Designing a minibinder against YocH

The target was the cell wall-binding protein YocH from Jeotgalibaca porci.

Target sequence: MAAENAEKETEPAKEESNEKPKEDTSKEEVPTSGATRMMESTAYSYSEPGSGHITASGLDLYDNPQAIAVDPSVIPLNSIVNVEGYGVAIAADTGGAIKGNIIDVHFTTVEKCVAWGRRQVKVTVMS

Starting binder sequence: QDFYDRFRFGDPRSLALLREFFVDMLRRAGLSEAQARRLASWFARYFNRNPDAFRELYRRLAR

Backbone model:
Amino acid sequence: MAAENAEKETEPAKEESNEKPKEDTSKEEVPTSGATRMMESTAYSYSEPGSGHITASGLDLYDNPQAIAVDPSVIPLNSIVNVEGYGVAIAADTGGAIKGNIIDVHFTTVEKCVAWGRRQVKVTVMS
Amino acid sequence: QDFYDRFRFGDPRSLALLREFFVDMLRRAGLSEAQARRLASWFARYFNRNPDAFRELYRRLAR
Repeated sequence: MAAENAEKETEPAKEESNEKPKEDTSKEEVPTSGATRMMESTAYSYSEPGSGHITASGLDLYDNPQAIAVDPSVIPLNSIVNVEGYGVAIAADTGGAIKGNIIDVHFTTVEKCVAWGRRQVKVTVMS
Repeated sequence: QDFYDRFRFGDPRSLALLREFFVDMLRRAGLSEAQARRLASWFARYFNRNPDAFRELYRRLAR
């Protein structure tokens, strides 16, 4: 089921995680060898009622919206992580439901959070 | 040579140095030049205002 949107070679026999058009997101490049793992991800937005825009680590989401919430015992705060489908971000936040193998990626709109949904993602700790 | 001593956090020169640091990191992670520059600007501003966080990040990267 290779998701070949760009150009399908009749050979997309990849493990079903092939829905990305492999253009400039060529992810086969950096084997950080360190801490790659599969995690469950939801999404949140500072635009939700009651949400502040300052994360647990002191990052201002107005200034840097590319951030995630983590369990600090699993991924230390201020780590730089690559989250498949989301991009590279700072692990800058925490949350009551964000424990263990769960992360929460930030978007500036609730619409993007809904589109993200709940999914399994590969997370590579780059730092 | 203490990397921390080279930085004057809050100083424009430190911001430029931090930005180049993150561009290099992000390009090695496979991001395009444009993507890397955008994220690096965001990351550099954060760490320039949060020197302890950058010190910790750098220590982990420097082994």

All structures and outcomes here were computed, so every statement about binding is a prediction with no measurement behind it.

The first variant carried Ala53Leu, in helix 4 of the binder, where the small alanine rested against the target's Asn78. It ranked far lower than the starting design, which remained the incumbent. No reliable bound arrangement emerged, suggesting that there was too little room beside Asn78 for a branched leucine.

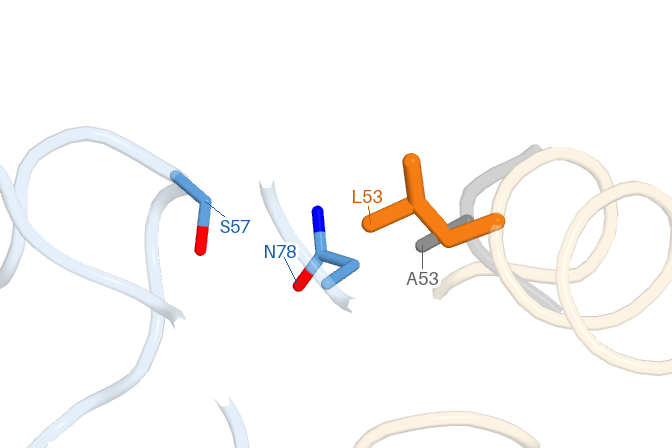
Ala53Leu is shown with the old side chain in gray, the new one in orange and the target's Ser57 and Asn78 in blue. Here and below, any dashes link polar atoms that lie close in one sampled model; the text counts only contacts that most of the models share.

Leu39Arg replaced a helix 3 leucine that lay against the target's Gln66. The edit was expected to reduce affinity. Arginine kept that contact and added a hydrogen bond to the backbone of the target's Val88, but the bond may not have repaid the cost of partly burying a charge.

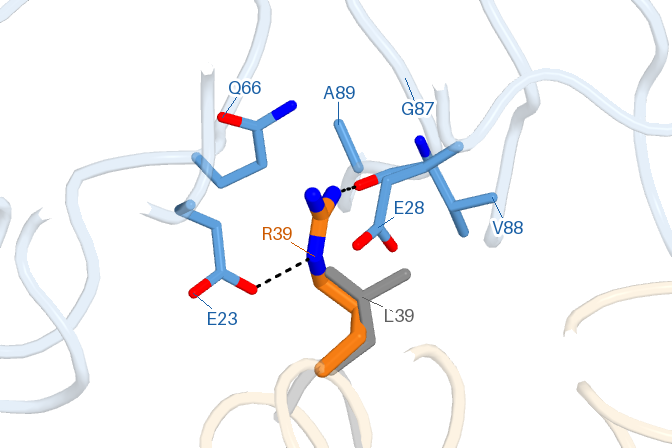
Leu39Arg is shown near the target's Gln66, Gly87, Val88 and Ala89, with the old binder laid onto the new pose.

Asn50Arg lengthened a binder loop residue that only grazed the target's Ser57. The ranking hardly moved, and the incumbent stayed. The new arginine hydrogen-bonded to the backbone of the target's Gly58, while the binder shifted and its Arg49 lost a salt bridge to the target's Asp63. Gain and loss may have cancelled.

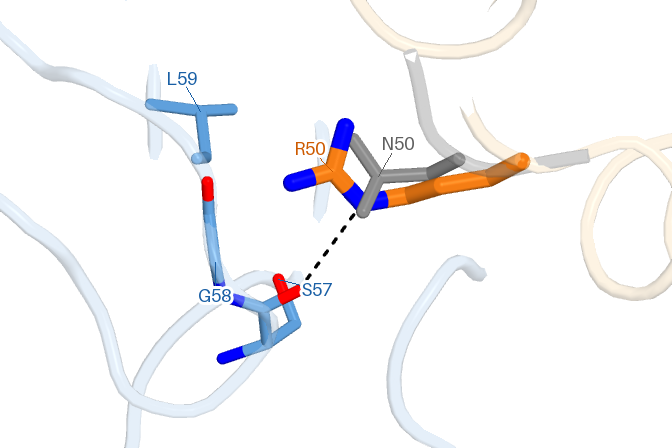
Asn50Arg is shown by the target's Ser57, Gly58 and Leu59, with the old binder superposed on the new pose.

In helix 2, Leu26Val shortened a side chain that packed against the target's Val88. This variant ranked level with the incumbent and was not adopted. Valine still reached Val88, although the binder moved and its Met25 left the target's Met126. A smaller hydrophobic residue apparently sufficed.

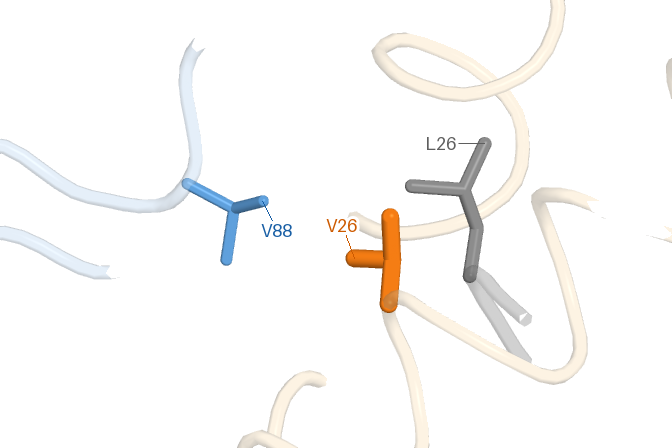
Leu26Val is shown beside the target's Val88.

Leu57Pro altered a helix 4 residue that touched the target's Ile80 and Ser127. It ranked far lower, and the complex could not be modelled with confidence. Proline lacks the amide hydrogen needed for helical hydrogen bonding and cannot match leucine's reach, so both the helix and its packing probably suffered.

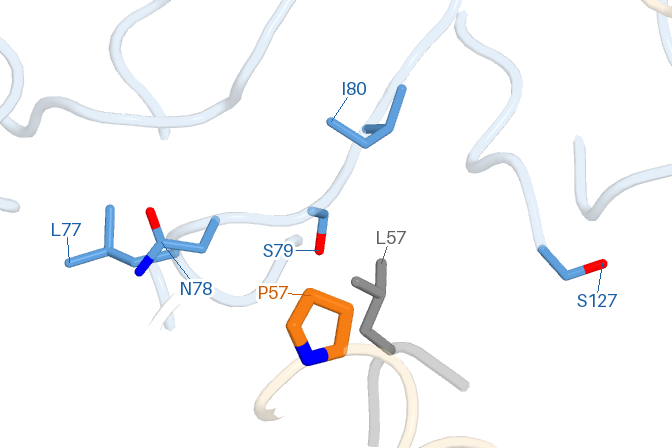
Leu57Pro is shown with the target's Leu77, Asn78, Ser79, Ile80 and Ser127.

Leu26Arg returned to the binder leucine that met the target's Val88. Predicted affinity fell sharply, and no dependable binding pose was found. Since valine had been tolerated, the likely trouble was a long, charged side chain at a hydrophobic contact.

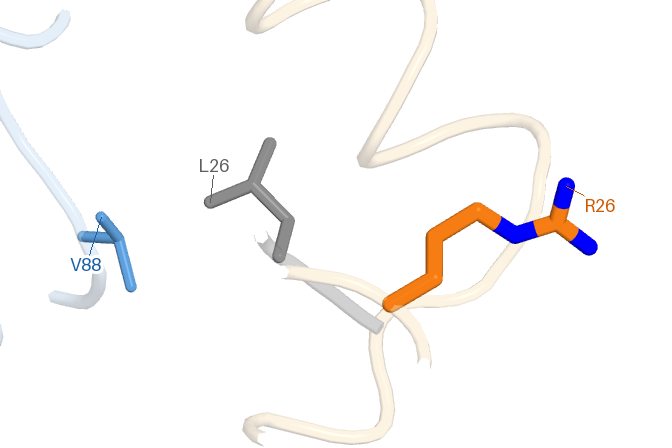
Leu26Arg is shown near the target's Val88, with the variant laid onto the earlier design's pose.

Phe22Met exchanged a helix 2 aromatic ring that just brushed the target's Ile80. The variant ranked lower. Methionine made no lasting target contact, and the binder's Met25 and Leu57 lost touch with the target's Met126 and Ser127, respectively. The ring may have mattered by bracing other interface side chains.

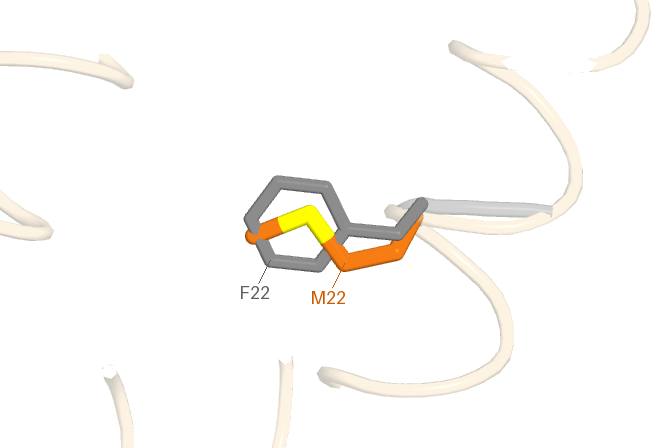
Phe22Met is shown with the old binder laid onto the new pose and no target residue close enough to draw.

Arg49Gln removed the charge from a helix 3 residue that formed a salt bridge with the target's Asp63. Predicted affinity was essentially unchanged, and the incumbent stood. Glutamine found no steady partner, so the bridge seemed dispensable, perhaps because the binder's Arg45 also paired with Asp63.

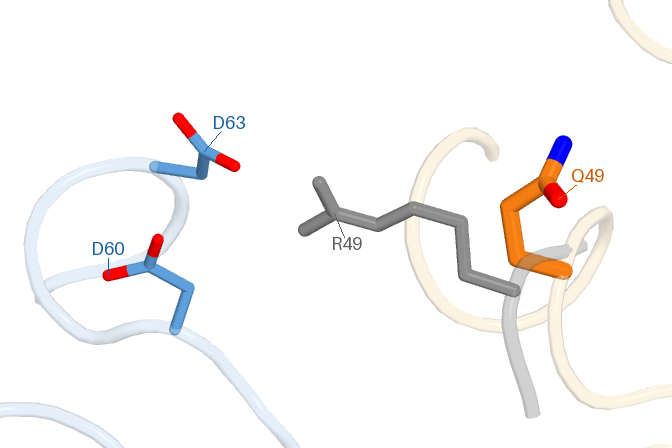
Arg49Gln is shown with the target's Asp60 and Asp63.

Near the end of helix 4, Leu61Ser replaced a leucine lying against the target's Ser127. The result was a tie, which left the incumbent in place. Serine made only glancing contact, but the binder's Arg60 gained a hydrogen bond to the Ser127 backbone, possibly making up the difference.

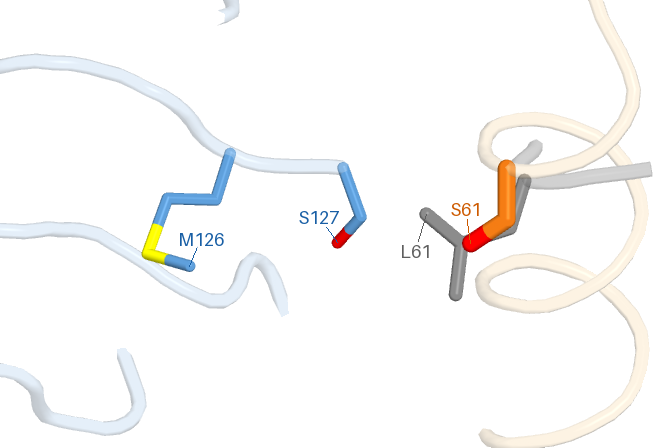
Leu61Ser is shown beside the target's Met126 and Ser127.

Trp42Arg changed a helix 3 tryptophan that spread across the target's Asn64, Pro65 and Gln66. This variant ranked higher and became the incumbent. Arginine packed against Asn64 and hydrogen-bonded to the backbone of the target's Asp63, while the binder shifted and its Leu31 drew back from the target's Val88. A flexible side chain may have suited this largely polar loop better than a broad, rigid ring.

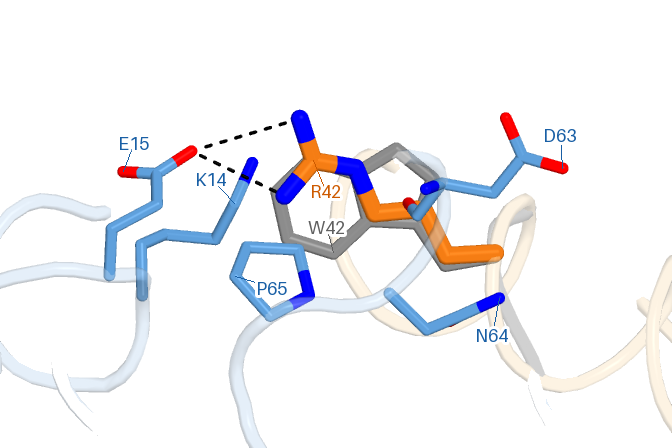
Trp42Arg is shown by the target's Asp63, Asn64 and Pro65, with the old binder superposed on the new pose.

Arg42Met then replaced that arginine, with its contacts to the target's Asp63 and Asn64. It ranked about equally, so arginine was retained. In a shifted pose, methionine kept the Asn64 packing without the hydrogen bond. This suggested that a slender, flexible shape counted for more than the charge or the bond.

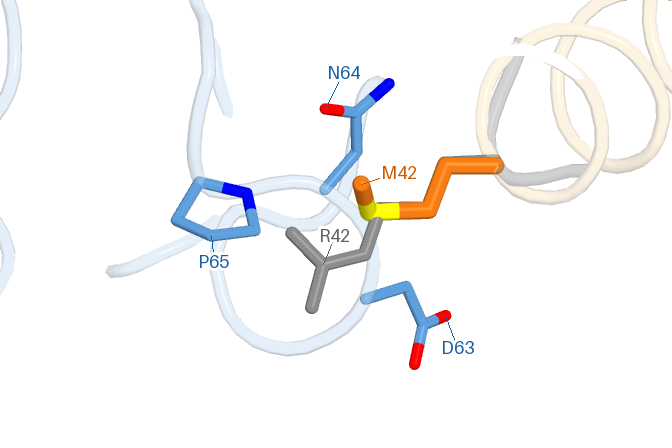
Arg42Met is shown near the target's Asp63, Asn64 and Pro65, with the old binder laid onto the new pose.

Leu39Phe put an aromatic ring where the binder's leucine met the target's Gln66. The edit was expected to reduce affinity greatly. Phenylalanine still touched Gln66, and in the altered pose the binder's Leu31 regained the target's Val88, so the contacts did not explain the drop. Taken with the arginine result, it hinted that larger side chains fitted poorly here.

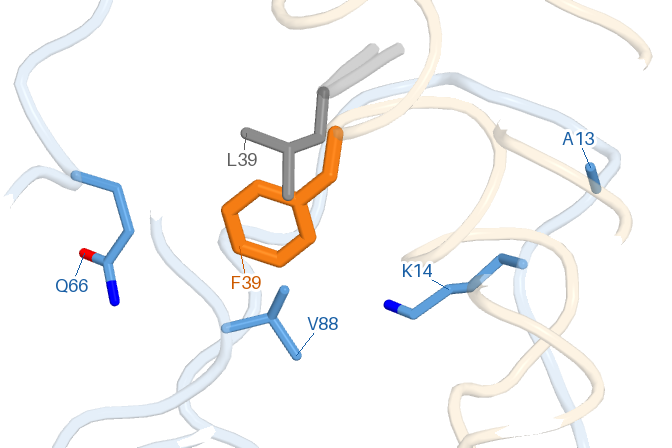
Leu39Phe is shown with the target's Ala13, Lys14, Gln66 and Val88.

Arg60Met edited a helix 4 arginine that, in the incumbent, leaned on the target's Pro76. The variant ranked lower. Methionine touched both Pro76 and the target's Ser79, but the binder moved and its Phe22 lost the target's Ile80. Extra contact at the edge may have come at the expense of more central packing.

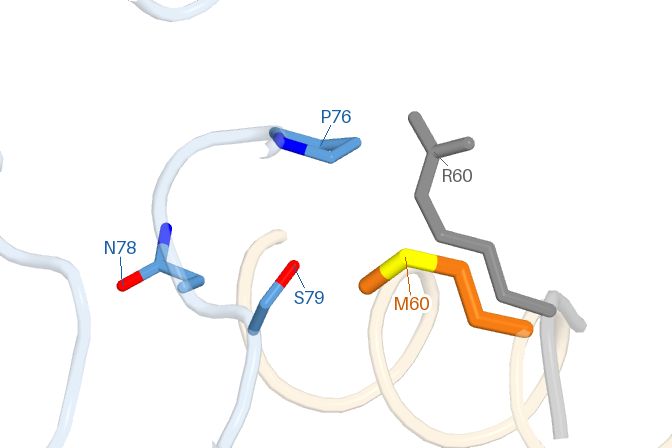
Arg60Met is shown with the target's Pro76, Asn78 and Ser79.

Gln35Glu added a negative charge in helix 3, at a glutamine with no consistent target contact. It was expected to enhance affinity, and the incumbent now carried Trp42Arg + Gln35Glu. Glutamate made no steady contact either, leaving the gain unexplained by the interface. It might have stabilized the helix, since glutamate is often favorable near a helix's beginning and the binder's Arg38 lay about one turn away.

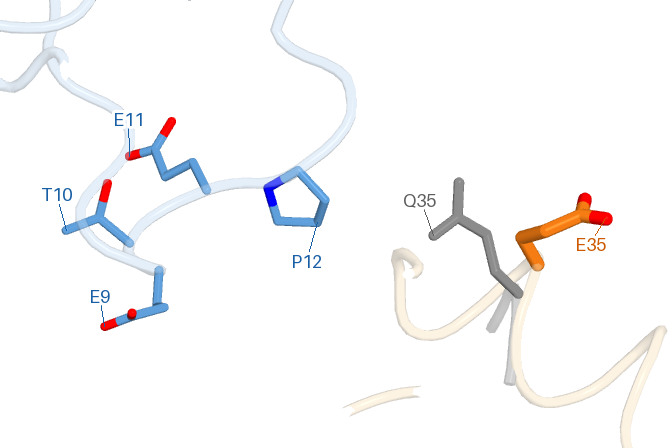
Gln35Glu is shown with the target's Glu9, Thr10, Glu11 and Pro12.

Arg42Trp restored the original binder residue at a point where arginine now made a backbone hydrogen bond with the target's Asn64 and packed against Pro65. The reversal ranked lower. Tryptophan again covered Asn64, Pro65 and Gln66, and the binder's Leu31 recovered the target's Val88. Broader contact thus did not help, consistent with a preference for a flexible chain at this position.

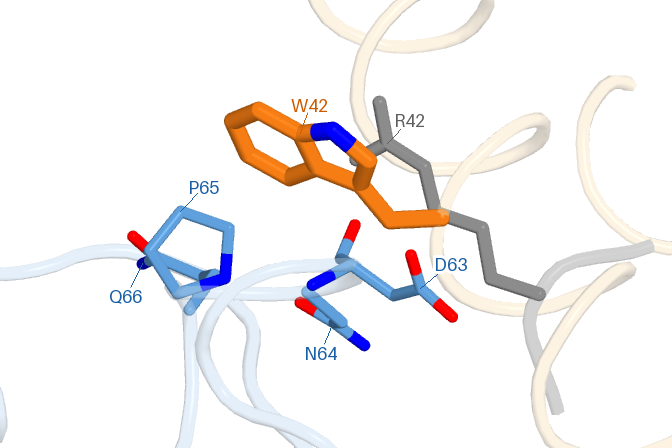
Arg42Trp is shown against the target's Asp63, Asn64, Pro65 and Gln66.

Tyr46Phe removed the hydroxyl from a helix 3 tyrosine that hydrogen-bonded to the target's Ser57, including its backbone, and Asn78, while packing against Leu59, Asn78 and Ile90. Predicted affinity declined. The ring kept its packing, but those hydrogen bonds vanished, and the binder's Arg42 traded its bond with the target's Asn64 for simple contact. The hydroxyl probably anchored the ring by satisfying the polar groups around it.

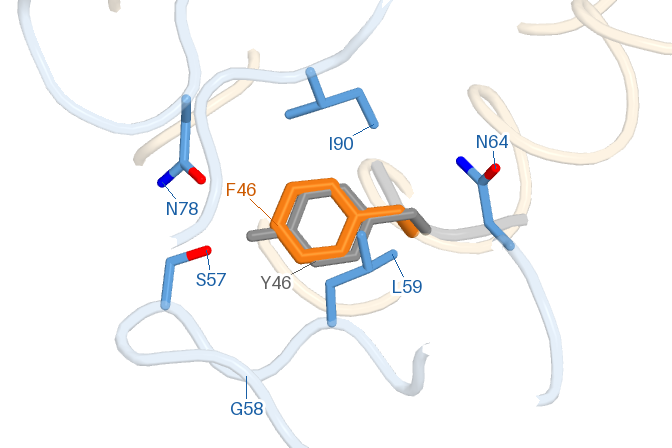
Tyr46Phe is shown among the target's Ser57, Gly58, Leu59, Asn64, Asn78 and Ile90.

Leu57Ser placed a small polar residue where the binder's leucine contacted the target's Ile80 and Ser127. It ranked far below the incumbent. Serine only skimmed the target's Leu77 and Asn78, and as the pose changed, the binder's Leu39, Arg42 and Phe47 lost the target's Gln66, Pro65 and Ile80, respectively. Serine and proline both pointed to a need for hydrophobic bulk here, apparently to seat the wider interface.

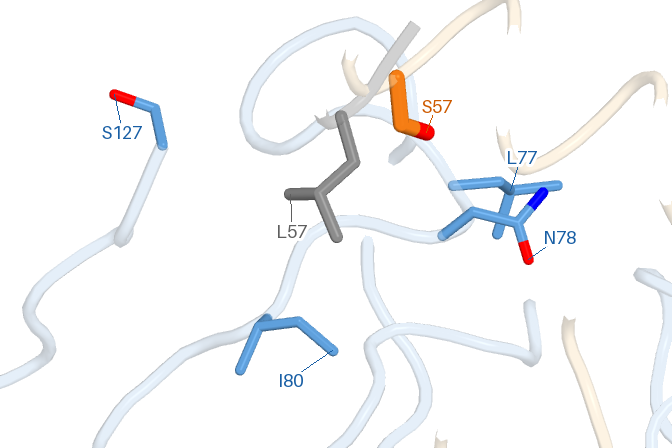
Leu57Ser is shown with the target's Leu77, Asn78, Ile80 and Ser127.

Leu31Val trimmed a binder loop residue that by now made only faint contact with the target's Val88. The ranking was much the same, and the edit was not kept. Valine touched Val88 just as lightly, while the binder's Leu57 lost the target's Ser127. Neither peripheral contact appeared decisive.

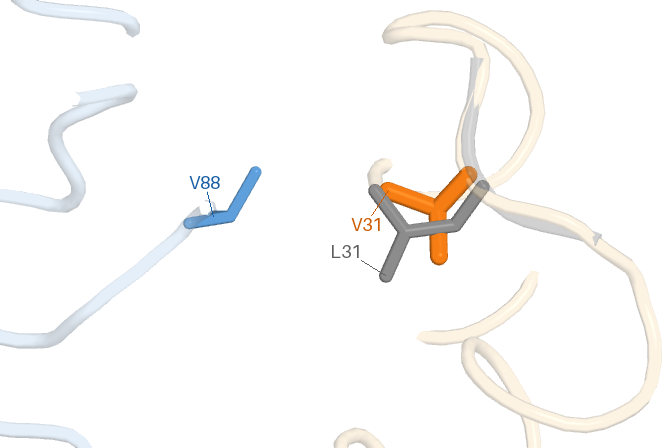
Leu31Val is shown beside the target's Val88.

Arg45Lys swapped one positive residue for another in helix 3, where arginine formed a salt bridge with the target's Asp63. Expected affinity held steady, and the incumbent was unchanged. Lysine scarcely reached Asp63, suggesting that this bridge added little, or that a positive charge nearby was enough.

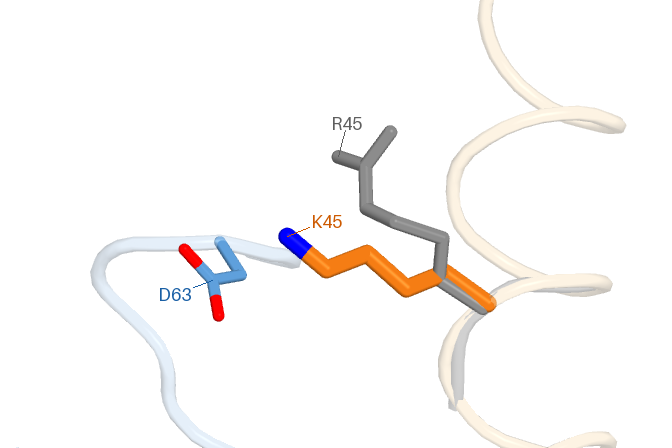
Arg45Lys is shown by the target's Asp63, with the old binder laid onto the new pose.

The best design overall was Trp42Arg + Gln35Glu. It ranked far higher than the starting design, and its interface was predicted with confidence.

Final binder sequence: QDFYDRFRFGDPRSLALLREFFVDMLRRAGLSEAEARRLASRFARYFNRNPDAFRELYRRLAR

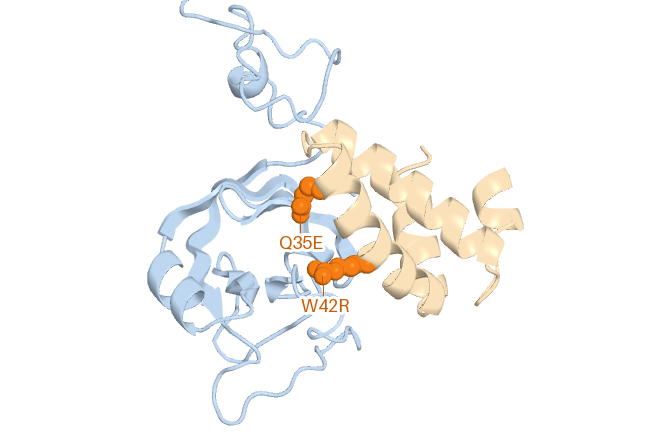
The whole final complex is shown with the target in pale blue, the binder in pale orange and the side chains changed from the start as orange spheres.

The predictions favor a binder that covers the target's hydrophobic strand residues Ile80, Val88 and Ile90. In the final model, the binder's Phe22, Met25, Leu26, Phe43, Phe47 and Leu57 supplied much of that cover, although Met25, Phe43 and Phe47 were never edited. On the binder, the preferred choices are phenylalanine at 22, leucine or valine at 26, leucine at 39 and 57, and a small alanine at 53. Tyrosine at 46 adds hydrogen bonds to the target's Ser57 and Asn78. Binder position 42 favors a flexible arginine or methionine along the target's Asp63 to Pro65 loop, and 60 favors arginine over methionine. Glutamate is preferred at 35 despite making no steady contact.

Binder positions 31, 45, 49, 50 and 61 each tolerated the edit tried, and neither salt bridge to the target's Asp63 seemed essential by itself. The predictions argue against arginine at binder positions 26 and 39, extra bulk at 39 and 53, tryptophan at 42, loss of the hydroxyl at 46, and proline or serine at 57.